# Designing a minibinder for an ABC-type quaternary amine transporter

The target comes from an ABC-type quaternary amine transporter of Chloroflexota, and may be a single domain of it.

Target sequence: MSILLEQVSKGYASNQAVVNNLSLEIETGELFVLLGASGSGKSTLLRLIAGLLPLDKGRIWLHGREVTNLSPQQRNTGFVFQSYSLFRHMTVAQNIAFGLSIKRAGRAEQDARVKELLNLIQMEGLGDRMPHQLSGGQQQRVALARALAPEPEVLLLDEPFGALDAKIRVQLRQTLREIQRRLHVTTILVTHDQDEAFELADRIGIIEKGDLLEIGTPGELYRRPRNRFTATFLGSANLLPAHRNSHHIFVGEARLPAPPDSEHLQDQPVEILFRPEEISLAPTAETPSATVIGRGVVQEATFAGPLERVLLKLNRESNGEKAQLLQALLSPSEAQQLGIKPGQEVWVGLKNYHLLARVS

Starting binder, 86 residues: MRKVDYDVAEDVIEIGLDPDKPSEAKYALTMFVRKNVFKDGMEPDDVLEQVADYFEENVDPKNPQLKVMLATLQKVIDDAKKELAQ

Co-folded model of the target and the binder:
Amino acid sequence: MSILLEQVSKGYASNQAVVNNLSLEIETGELFVLLGASGSGKSTLLRLIAGLLPLDKGRIWLHGREVTNLSPQQRNTGFVFQSYSLFRHMTVAQNIAFGLSIKRAGRAEQDARVKELLNLIQMEGLGDRMPHQLSGGQQQRVALARALAPEPEVLLLDEPFGALDAKIRVQLRQTLREIQRRLHVTTILVTHDQDEAFELADRIGIIEKGDLLEIGTPGELYRRPRNRFTATFLGSANLLPAHRNSHHIFVGEARLPAPPDSEHLQDQPVEILFRPEEISLAPTAETPSATVIGRGVVQEATFAGPLERVLLKLNRESNGEKAQLLQALLSPSEAQQLGIKPGQEVWVGLKNYHLLARVS
Amino acid sequence: MRKVDYDVAEDVIEIGLDPDKPSEAKYALTMFVRKNVFKDGMEPDDVLEQVADYFEENVDPKNPQLKVMLATLQKVIDDAKKELAQ
Repeated sequence: MSILLEQVSKGYASNQAVVNNLSLEIETGELFVLLGASGSGKSTLLRLIAGLLPLDKGRIWLHGREVTNLSPQQRNTGFVFQSYSLFRHMTVAQNIAFGLSIKRAGRAEQDARVKELLNLIQMEGLGDRMPHQLSGGQQQRVALARALAPEPEVLLLDEPFGALDAKIRVQLRQTLREIQRRLHVTTILVTHDQDEAFELADRIGIIEKGDLLEIGTPGELYRRPRNRFTATFLGSANLLPAHRNSHHIFVGEARLPAPPDSEHLQDQPVEILFRPEEISLAPTAETPSATVIGRGVVQEATFAGPLERVLLKLNRESNGEKAQLLQALLSPSEAQQLGIKPGQEVWVGLKNYHLLARVS
Repeated sequence: MRKVDYDVAEDVIEIGLDPDKPSEAKYALTMFVRKNVFKDGMEPDDVLEQVADYFEENVDPKNPQLKVMLATLQKVIDDAKKELAQ
């Protein structure tokens, strides 16, 4: 294991940022993403690993070496902050050189390393620029190069794209992934942005209020989340109350086969999870490779280029509370063939679904 | 006597004046102290004196962040001394 956190805790007497007995194992060369909202403890955890904040309890291991009580400089980590400014009185090249290992002996070796790092971050020829001559995206590229200069065992990124506009964020995410793959550097990135997590991560850890709720690959967490928080936090989710017996799931009057991986949810209240792209809409009760769950009425249809988003109300014989709204995604050809418009009645089917325990 | 780069010390002040970024300040100080002590060969106490004097001369004494910055500097210097003793 490249990173091992053993029951790590941090509490602030007057602050909201708390880490609660958190354990985590990260593989060598893995890009691991901590995903959570503001105040979830994700940035605190990263700073604890770097030694920038003292631990209250637990142990931290980097590459099999316990670093729990070591100073930041002894941990051999690289750190990139969201808003960490470059040294304004230094050029780009000088800022990068500030990160160079003490082991580099000659001026020529240092210059060659800085040139290599400028190439790596796609800023060749810009070494003589001052920070005020750079865009925010370029400043973050320089900060990344400085963090990589000492050839760290672990790279720690604290919301590295959050201060940037959407277009620049996409470009930097792609560059970061390419660099991380090329260097095989073990990386933890913390973010609140699910698109960043899905694009970058080998695995994602969902963190909420200091608790590590769930870990998995992007696909696992999206398709088969273990809890409701993960399901609703990642992408759009449709959730319907249901109950399950030994072989079937009941959603209102509809009867669905129980998924094979749901045996532990037998004979209890559940929620059925399905994503907007897992809905099939049809003009009749015919079920083309989908299981019908009922009729709905289209509320809105929004053209989104390659897809059309449809908001619909599912007809239910429920307790008279608010109508169940579902989100569907259709291809443009599906939407055109169906003539999707507000007020239209449609049959709603599921292509796939997943079960969650219903917490009372 | 070798002197620290006071322009870098000024950049550290600007980071350190933000009470919401104590980790950023510590990281910047760590890099600065490490360069002066381990790369430039300065005595930790000389670095401490020069940087602390600069902070005290260039930060409003009533600003509560001055005390925080001086405490952080001391901790980073203490860590450098400990590393040198190994």

The site spans target loops, helices and strand residues, mixing hydrophobic side chains (L52, F81, F87, F98) with polar ones (R47, Q73, R88, H89). The binder meets it mainly through helices 1 and 2. Nothing here is measured: every structure and outcome is a prediction.

Each design alters the working design, the best one so far. Substitutions always refer to the binder.

## 1. Positions 23, 80 and 86

This design combines S to A at position 23, A to L at 80 and Q to F at 86. S23 hydrogen-bonds to target R47 and contacts target L52; the other two graze target Q73 and Q74, respectively. Is the combination neutral for binding?

No, it is predicted to be very detrimental and is dropped. No reliable binding arrangement emerges. The missing hydroxyl or the added bulk could be responsible.

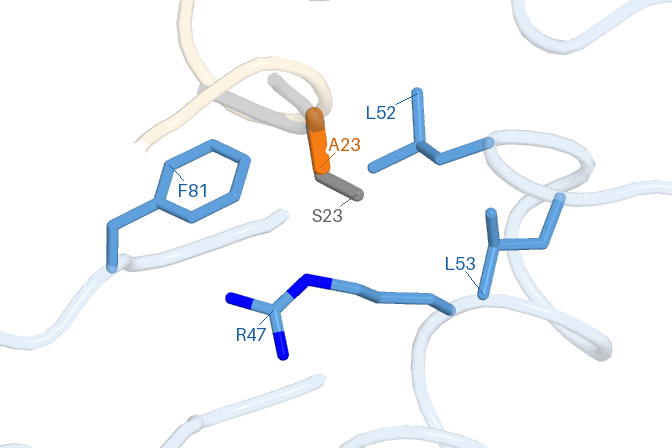
S to A at position 23 near target R47 and L52, with the old side chain gray, the new one orange and target residues blue. The close-ups each come from a single predicted structure, whose polar contacts are dashed; some don't hold up in repeat predictions, and the text doesn't count them.

## 2. Position 11

The substitution is D to W at position 11, in helix 1. D11 lies against target F87, forms a salt bridge with target R88 and hydrogen-bonds to the R88–H89 loop. How would you characterise the impact on the bound state?

The modelled bound state is greatly destabilised, so D11 stays. The binder cannot be placed with confidence, perhaps because tryptophan is too bulky for this loop.

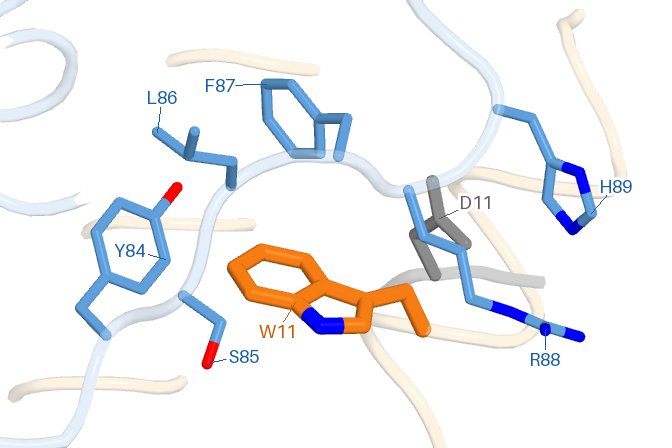
D to W at position 11 beside target F87, R88 and H89.

## 3. Positions 30 and 34

Helix 2 receives T to S at position 30 and R to Y at 34. Both original residues contact target Q73. True or false: this variant would outperform the working design?

True, by prediction, and it becomes the working design. Both replacements still meet Q73, while binder K39 loses its hydrogen bond to target Q110. The contacts do not explain the gain, and neither substitution can claim it alone.

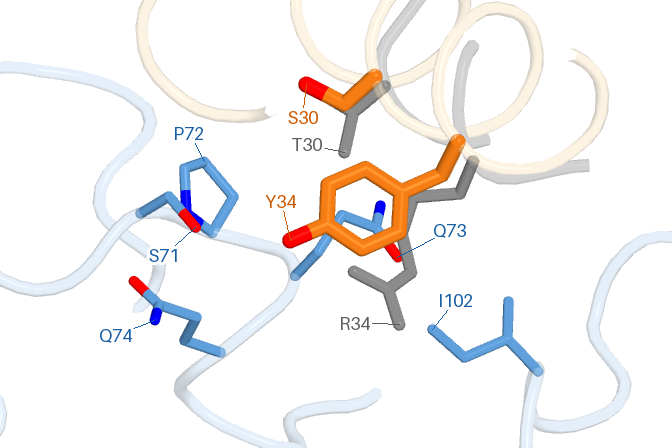
R to Y at position 34 and T to S at 30 around target Q73.

## 4. Positions 8 and 30

Here V becomes T at position 8, and S becomes Q at 30. V8 rests on target F87, and S30 on target Q73. A colleague expects poorer binding; do you agree?

The prediction sides with your colleague, and both are discarded. T8 adds target M90 to its contacts and Q30 adds target P72, yet a polar hydroxyl may suit that greasy F87–M90 patch poorly.

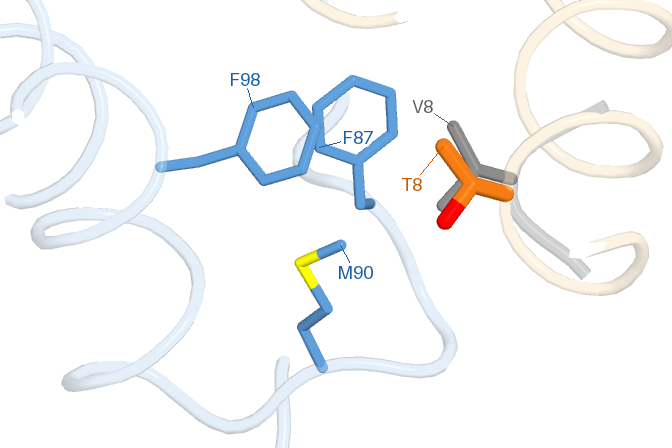
V to T at position 8 near target F87, M90 and F98.

## 5. Position 26

The substitution is K to Y at position 26, in helix 2. K26 hydrogen-bonds to the backbone of target G51 and leans on target L52. Is this a neutral change?

No, it is predicted to be beneficial and is carried forward. Y26 gives up the hydrogen bond but covers both L52 and target P72. A ring between leucine and proline probably buries more nonpolar surface than a flexible lysine.

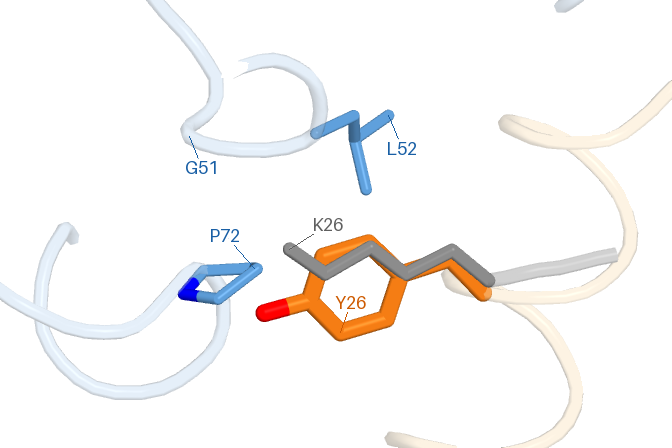
K to Y at position 26 among target G51, L52 and P72.

## 6. Positions 24 and 26

This design pairs E to A at position 24 with Y to F at 26. E24 forms a salt bridge with target R47 and touches target F81; Y26 covers target L52 and P72. What happens to the bound state?

It is destabilised in the model, so neither is kept. F26 retains the ring's contacts. A24 touches target F81 and Y84 but cannot pair with R47, a plausible cost, though the lost tyrosine hydroxyl may also matter.

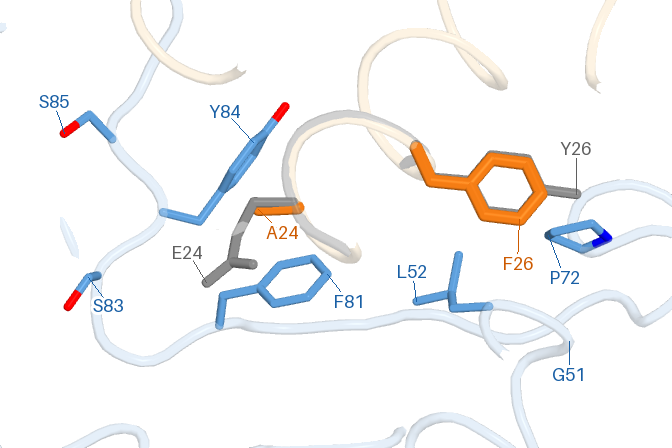
Y to F at position 26 and E to A at 24 near target L52, P72 and F81.

## 7. Positions 10 and 39

The substitutions are E to F at position 10 and K to R at 39. E10 brushes target H89, and K39 skims target A97, L100 and I102. True or false: this variant would beat the working design?

False: the two are predicted roughly to tie, and the working design stands. F10 settles against H89, while R39 contacts I102 and hydrogen-bonds to the backbone of target A97 and F98. These peripheral contacts apparently add little overall.

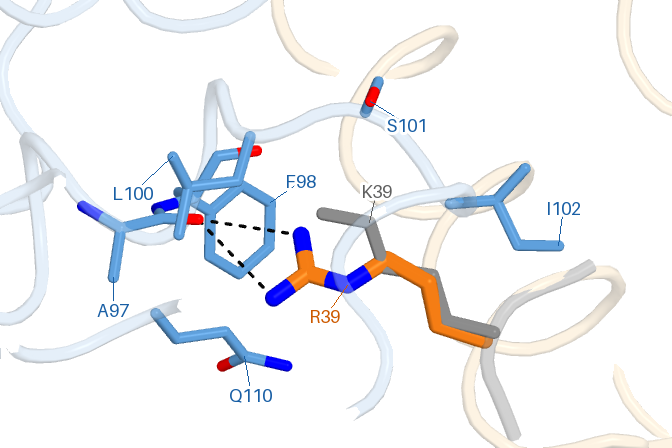
K to R at position 39 near target A97, F98 and I102.

## 8. Positions 26, 31 and 79

This design has Y to K at position 26, M to Q at 31 and D to E at 79. On the target, Y26 covers L52 and P72, M31 meets F87, F98 and R146, and D79 touches S71. Is a colleague justified in expecting weaker binding?

Yes, predicted binding is weaker, and the set is dropped. K26 regains target G51 but loses P72, undoing design 5. Polar Q31 keeps only F98, which may add to the cost. E79 still touches S71.

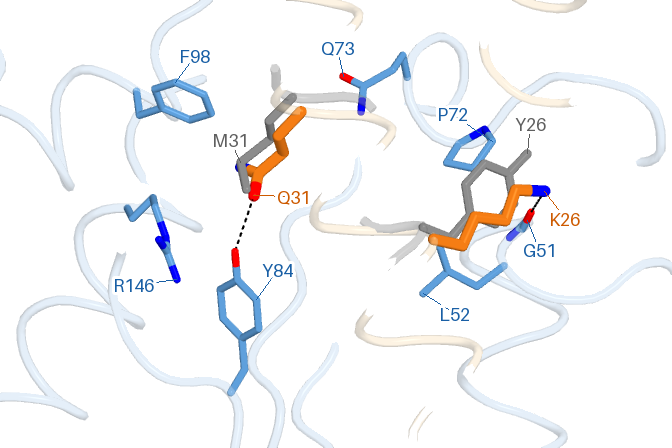
M to Q at position 31 and Y to K at 26 near target L52, P72, F98 and R146.

## 9. Positions 10, 15 and 38

Here E becomes D at position 10, I becomes E at 15 and F becomes L at 38. E10 and I15 graze target H89 and S85, respectively, and F38 rests on target I102. Is the combination neutral?

No, it is predicted to be highly detrimental and is set aside. None of the replacements holds a steady contact, and the binder shifts on the target. Putting a charge in place of I15 may disturb the binder's own packing.

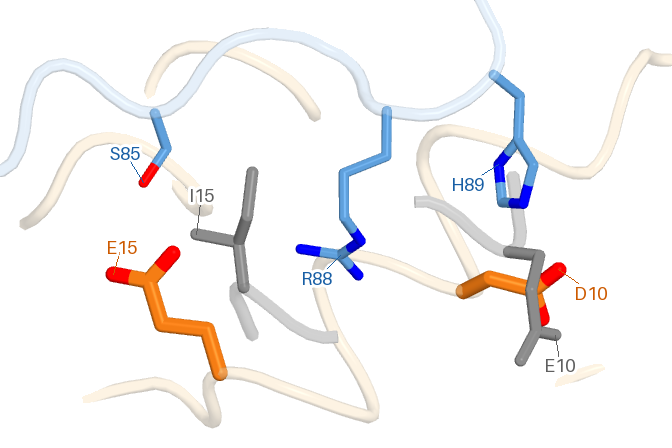
I to E at position 15 and E to D at 10 near target S85, R88 and H89.

## 10. Positions 24, 32 and 34

Helix 2 receives E to R at position 24, F to L at 32 and Y to H at 34. E24 meets target R47 and F81, F32 target F98, and Y34 target Q73. How does the bound state respond?

It is predicted to be destabilised, so the working design remains. R24 touches target F81 and S83 but loses the salt bridge, L32 hardly reaches F98, and H34 stays on Q73. Repulsion from R47 and thinner hydrophobic packing are both plausible causes.

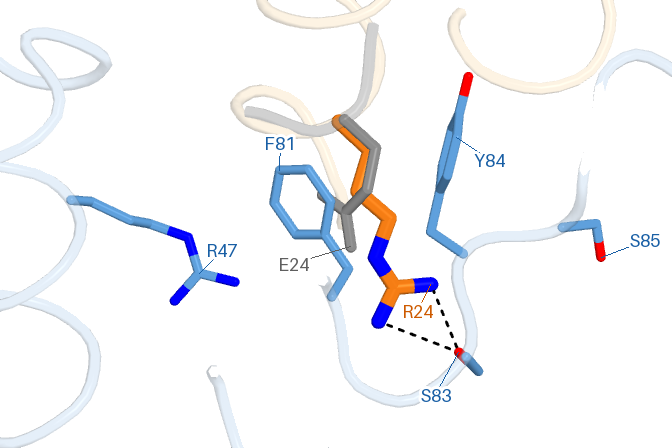
E to R at position 24 near target R47, F81 and S83.

## 11. Positions 10, 11 and 39

This design combines E to D at position 10, D to S at 11 and K to R at 39. D11 bonds extensively to the target's R88–H89 loop, while E10 and K39 make only glancing contacts. True or false: this variant would outperform the working design?

False: predicted binding is about equal, and nothing is adopted. D10 has no steady partner, R39 meets target I102, and S11 keeps only target F87. The aspartate's bonds seem dispensable here, although binder V8's new contact with target F98 might compensate.

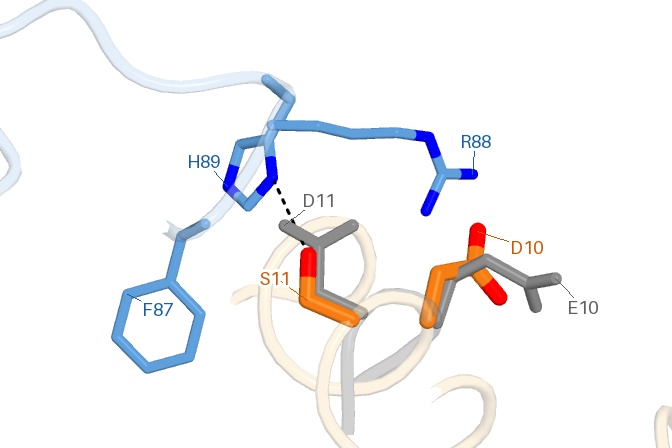
D to S at position 11 and E to D at 10 beside target F87, R88 and H89.

## 12. Positions 25, 28 and 79

The substitutions are A to F at position 25, A to M at 28 and D to H at 79. A25 has no steady target contact, A28 touches target F87, and D79 target S71. Your colleague suspects poorer binding; is that so?

No, predicted binding is stronger, and this becomes the working design. M28 reaches target S85 and R146 as well as F87, F25 makes no lasting target contact, and H79 stays on S71. Methionine plausibly fills space that alanine leaves empty, though its contribution is not isolated.

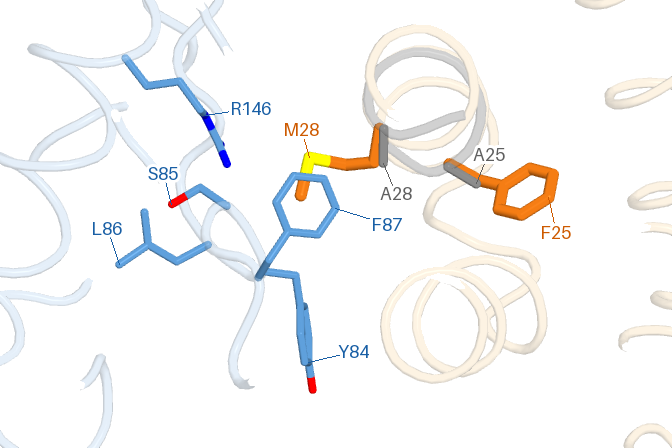
A to M at position 28 and A to F at 25 near target S85, F87 and R146.

## 13. Positions 7, 24 and 86

Here D becomes Q at position 7, E becomes W at 24 and Q becomes T at 86. D7 contacts target H89 and hydrogen-bonds to it through its own backbone, E24 touches target F81, and Q86 brushes target Q74. Are these changes neutral?

No, they are predicted to be detrimental and are dropped. W24 spreads over target F81, S83 and S85, but Q7 loses the hydrogen bond and T86 has no steady partner. Binder S23 and D11 also lose hydrogen bonds, suggesting that the larger side chains unsettle the fit.

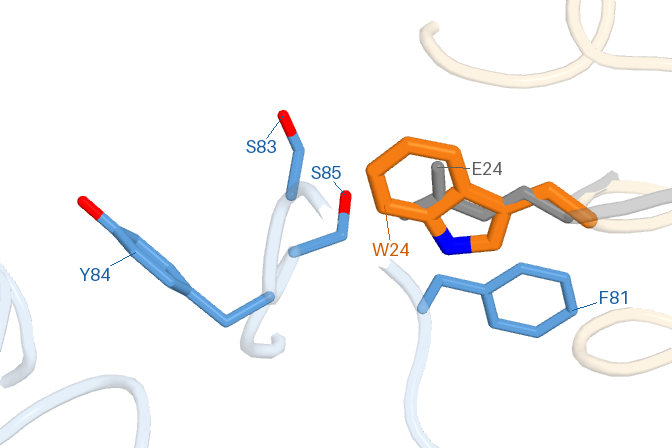
E to W at position 24 against target F81, S83 and S85.

## 14. Position 38

The substitution is F to N at position 38, in helix 2, where F38 rests on target I102. How would you describe the effect on the bound state?

The modelled bound state is about as stable as before, and F38 is retained. N38 hydrogen-bonds to the backbone of target S101, while other contacts come and go. Polar bonding can apparently replace packing here, making position 38 a less likely culprit in design 9.

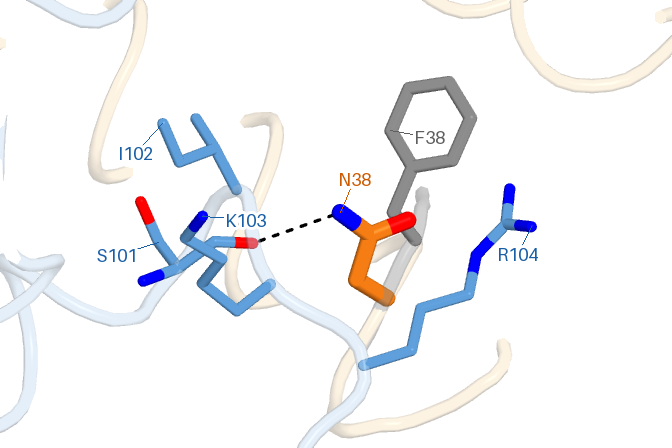
F to N at position 38 beside target S101 and I102.

## 15. Positions 11 and 26

This design pairs D to E at position 11 with Y to L at 26. D11 bonds to target R88 and H89, and Y26 covers target L52 and P72. True or false: this variant would surpass the working design?

False: it is predicted to underperform and is discarded. E11 keeps the hydrogen bonds but loses the R88 salt bridge, and L26 keeps both partners. Since serine is tolerated at position 11 in design 11, glutamate's extra length or the missing ring is a likelier cause than the lost bridge.

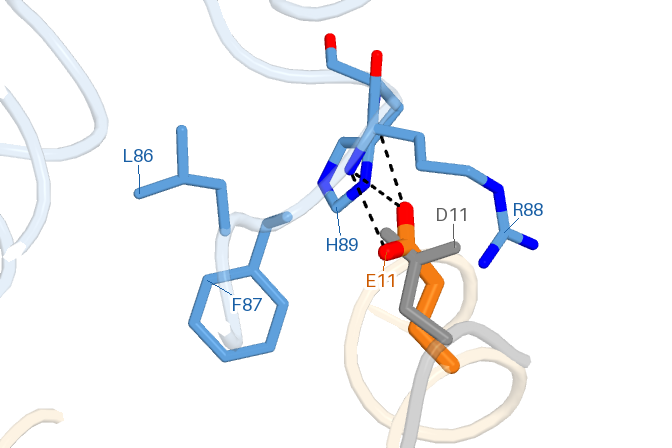
D to E at position 11 beside target F87, R88 and H89.

## 16. Positions 8, 15 and 28

The substitutions are V to Y at position 8, I to L at 15 and M to Q at 28. V8 touches target F87, I15 has no steady target contact, and M28 meets target S85, F87 and R146. Would you agree with a colleague who expects weaker binding?

Your colleague has it: predicted binding is far weaker, and all three are dropped. Y8 trades F87 for target M90 and F98, and L15 still has no steady partner. Q28 hydrogen-bonds to the S85 backbone but loses R146. Crowding at 8, altered internal packing at 15 or polarity at 28 could each contribute.

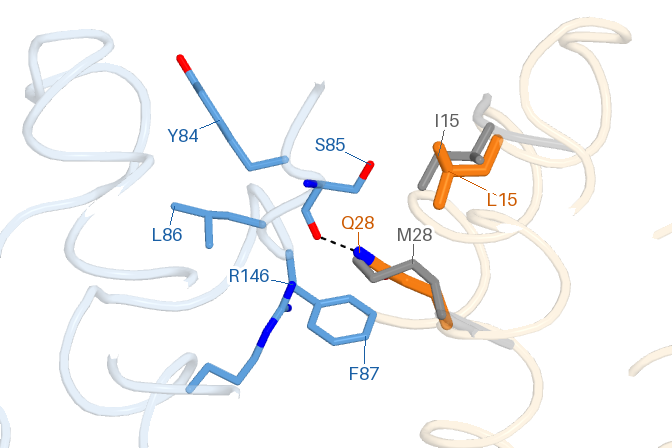
M to Q at position 28 and I to L at 15 near target S85, F87 and R146.

## The resulting binder

Design 12 is the best overall, with a confidently modelled interface and far better predicted binding than the start. It carries F25, Y26, M28, S30, Y34 and H79.

Final sequence: MRKVDYDVAEDVIEIGLDPDKPSEFYYMLSMFVYKNVFKDGMEPDDVLEQVADYFEENVDPKNPQLKVMLATLQKVIDHAKKELAQ

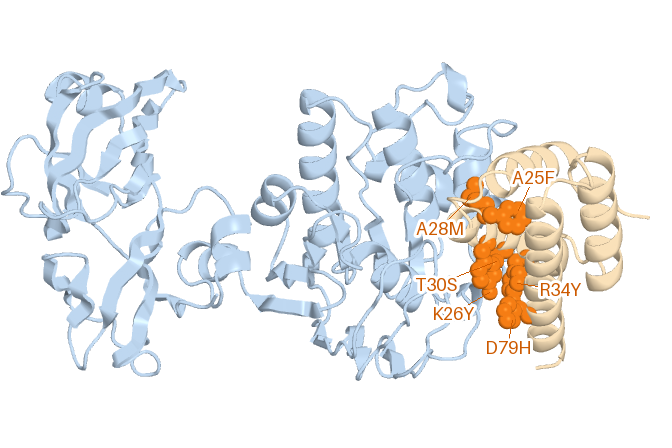
The whole final complex, with the target pale blue, the binder pale orange and side chains that differ from the start as orange spheres.

## What this target wants

The predictions favor nonpolar packing along binder helix 2. Tyrosine at position 26, over target L52 and P72, is the one gain traced to a single substitution. Binder Y27, never varied, lies against target L52, F79 and F81. Methionines at 28 and 31 appear to suit the target's F87, F98 and R146 patch, as does the pair S30 and Y34 beside target Q73.

Around this core, the predictions favor keeping binder V8 on target F87, S23 by target R47, and a small polar residue at 11 against the target's R88–H89 loop. Positions 10, 38 and 39 look more forgiving.

The clearest thing to avoid is tryptophan at 11. Designs that replace binder I15 or E24, or put glutamine at 28 or 31, also fare worse in the predictions, though always alongside other substitutions.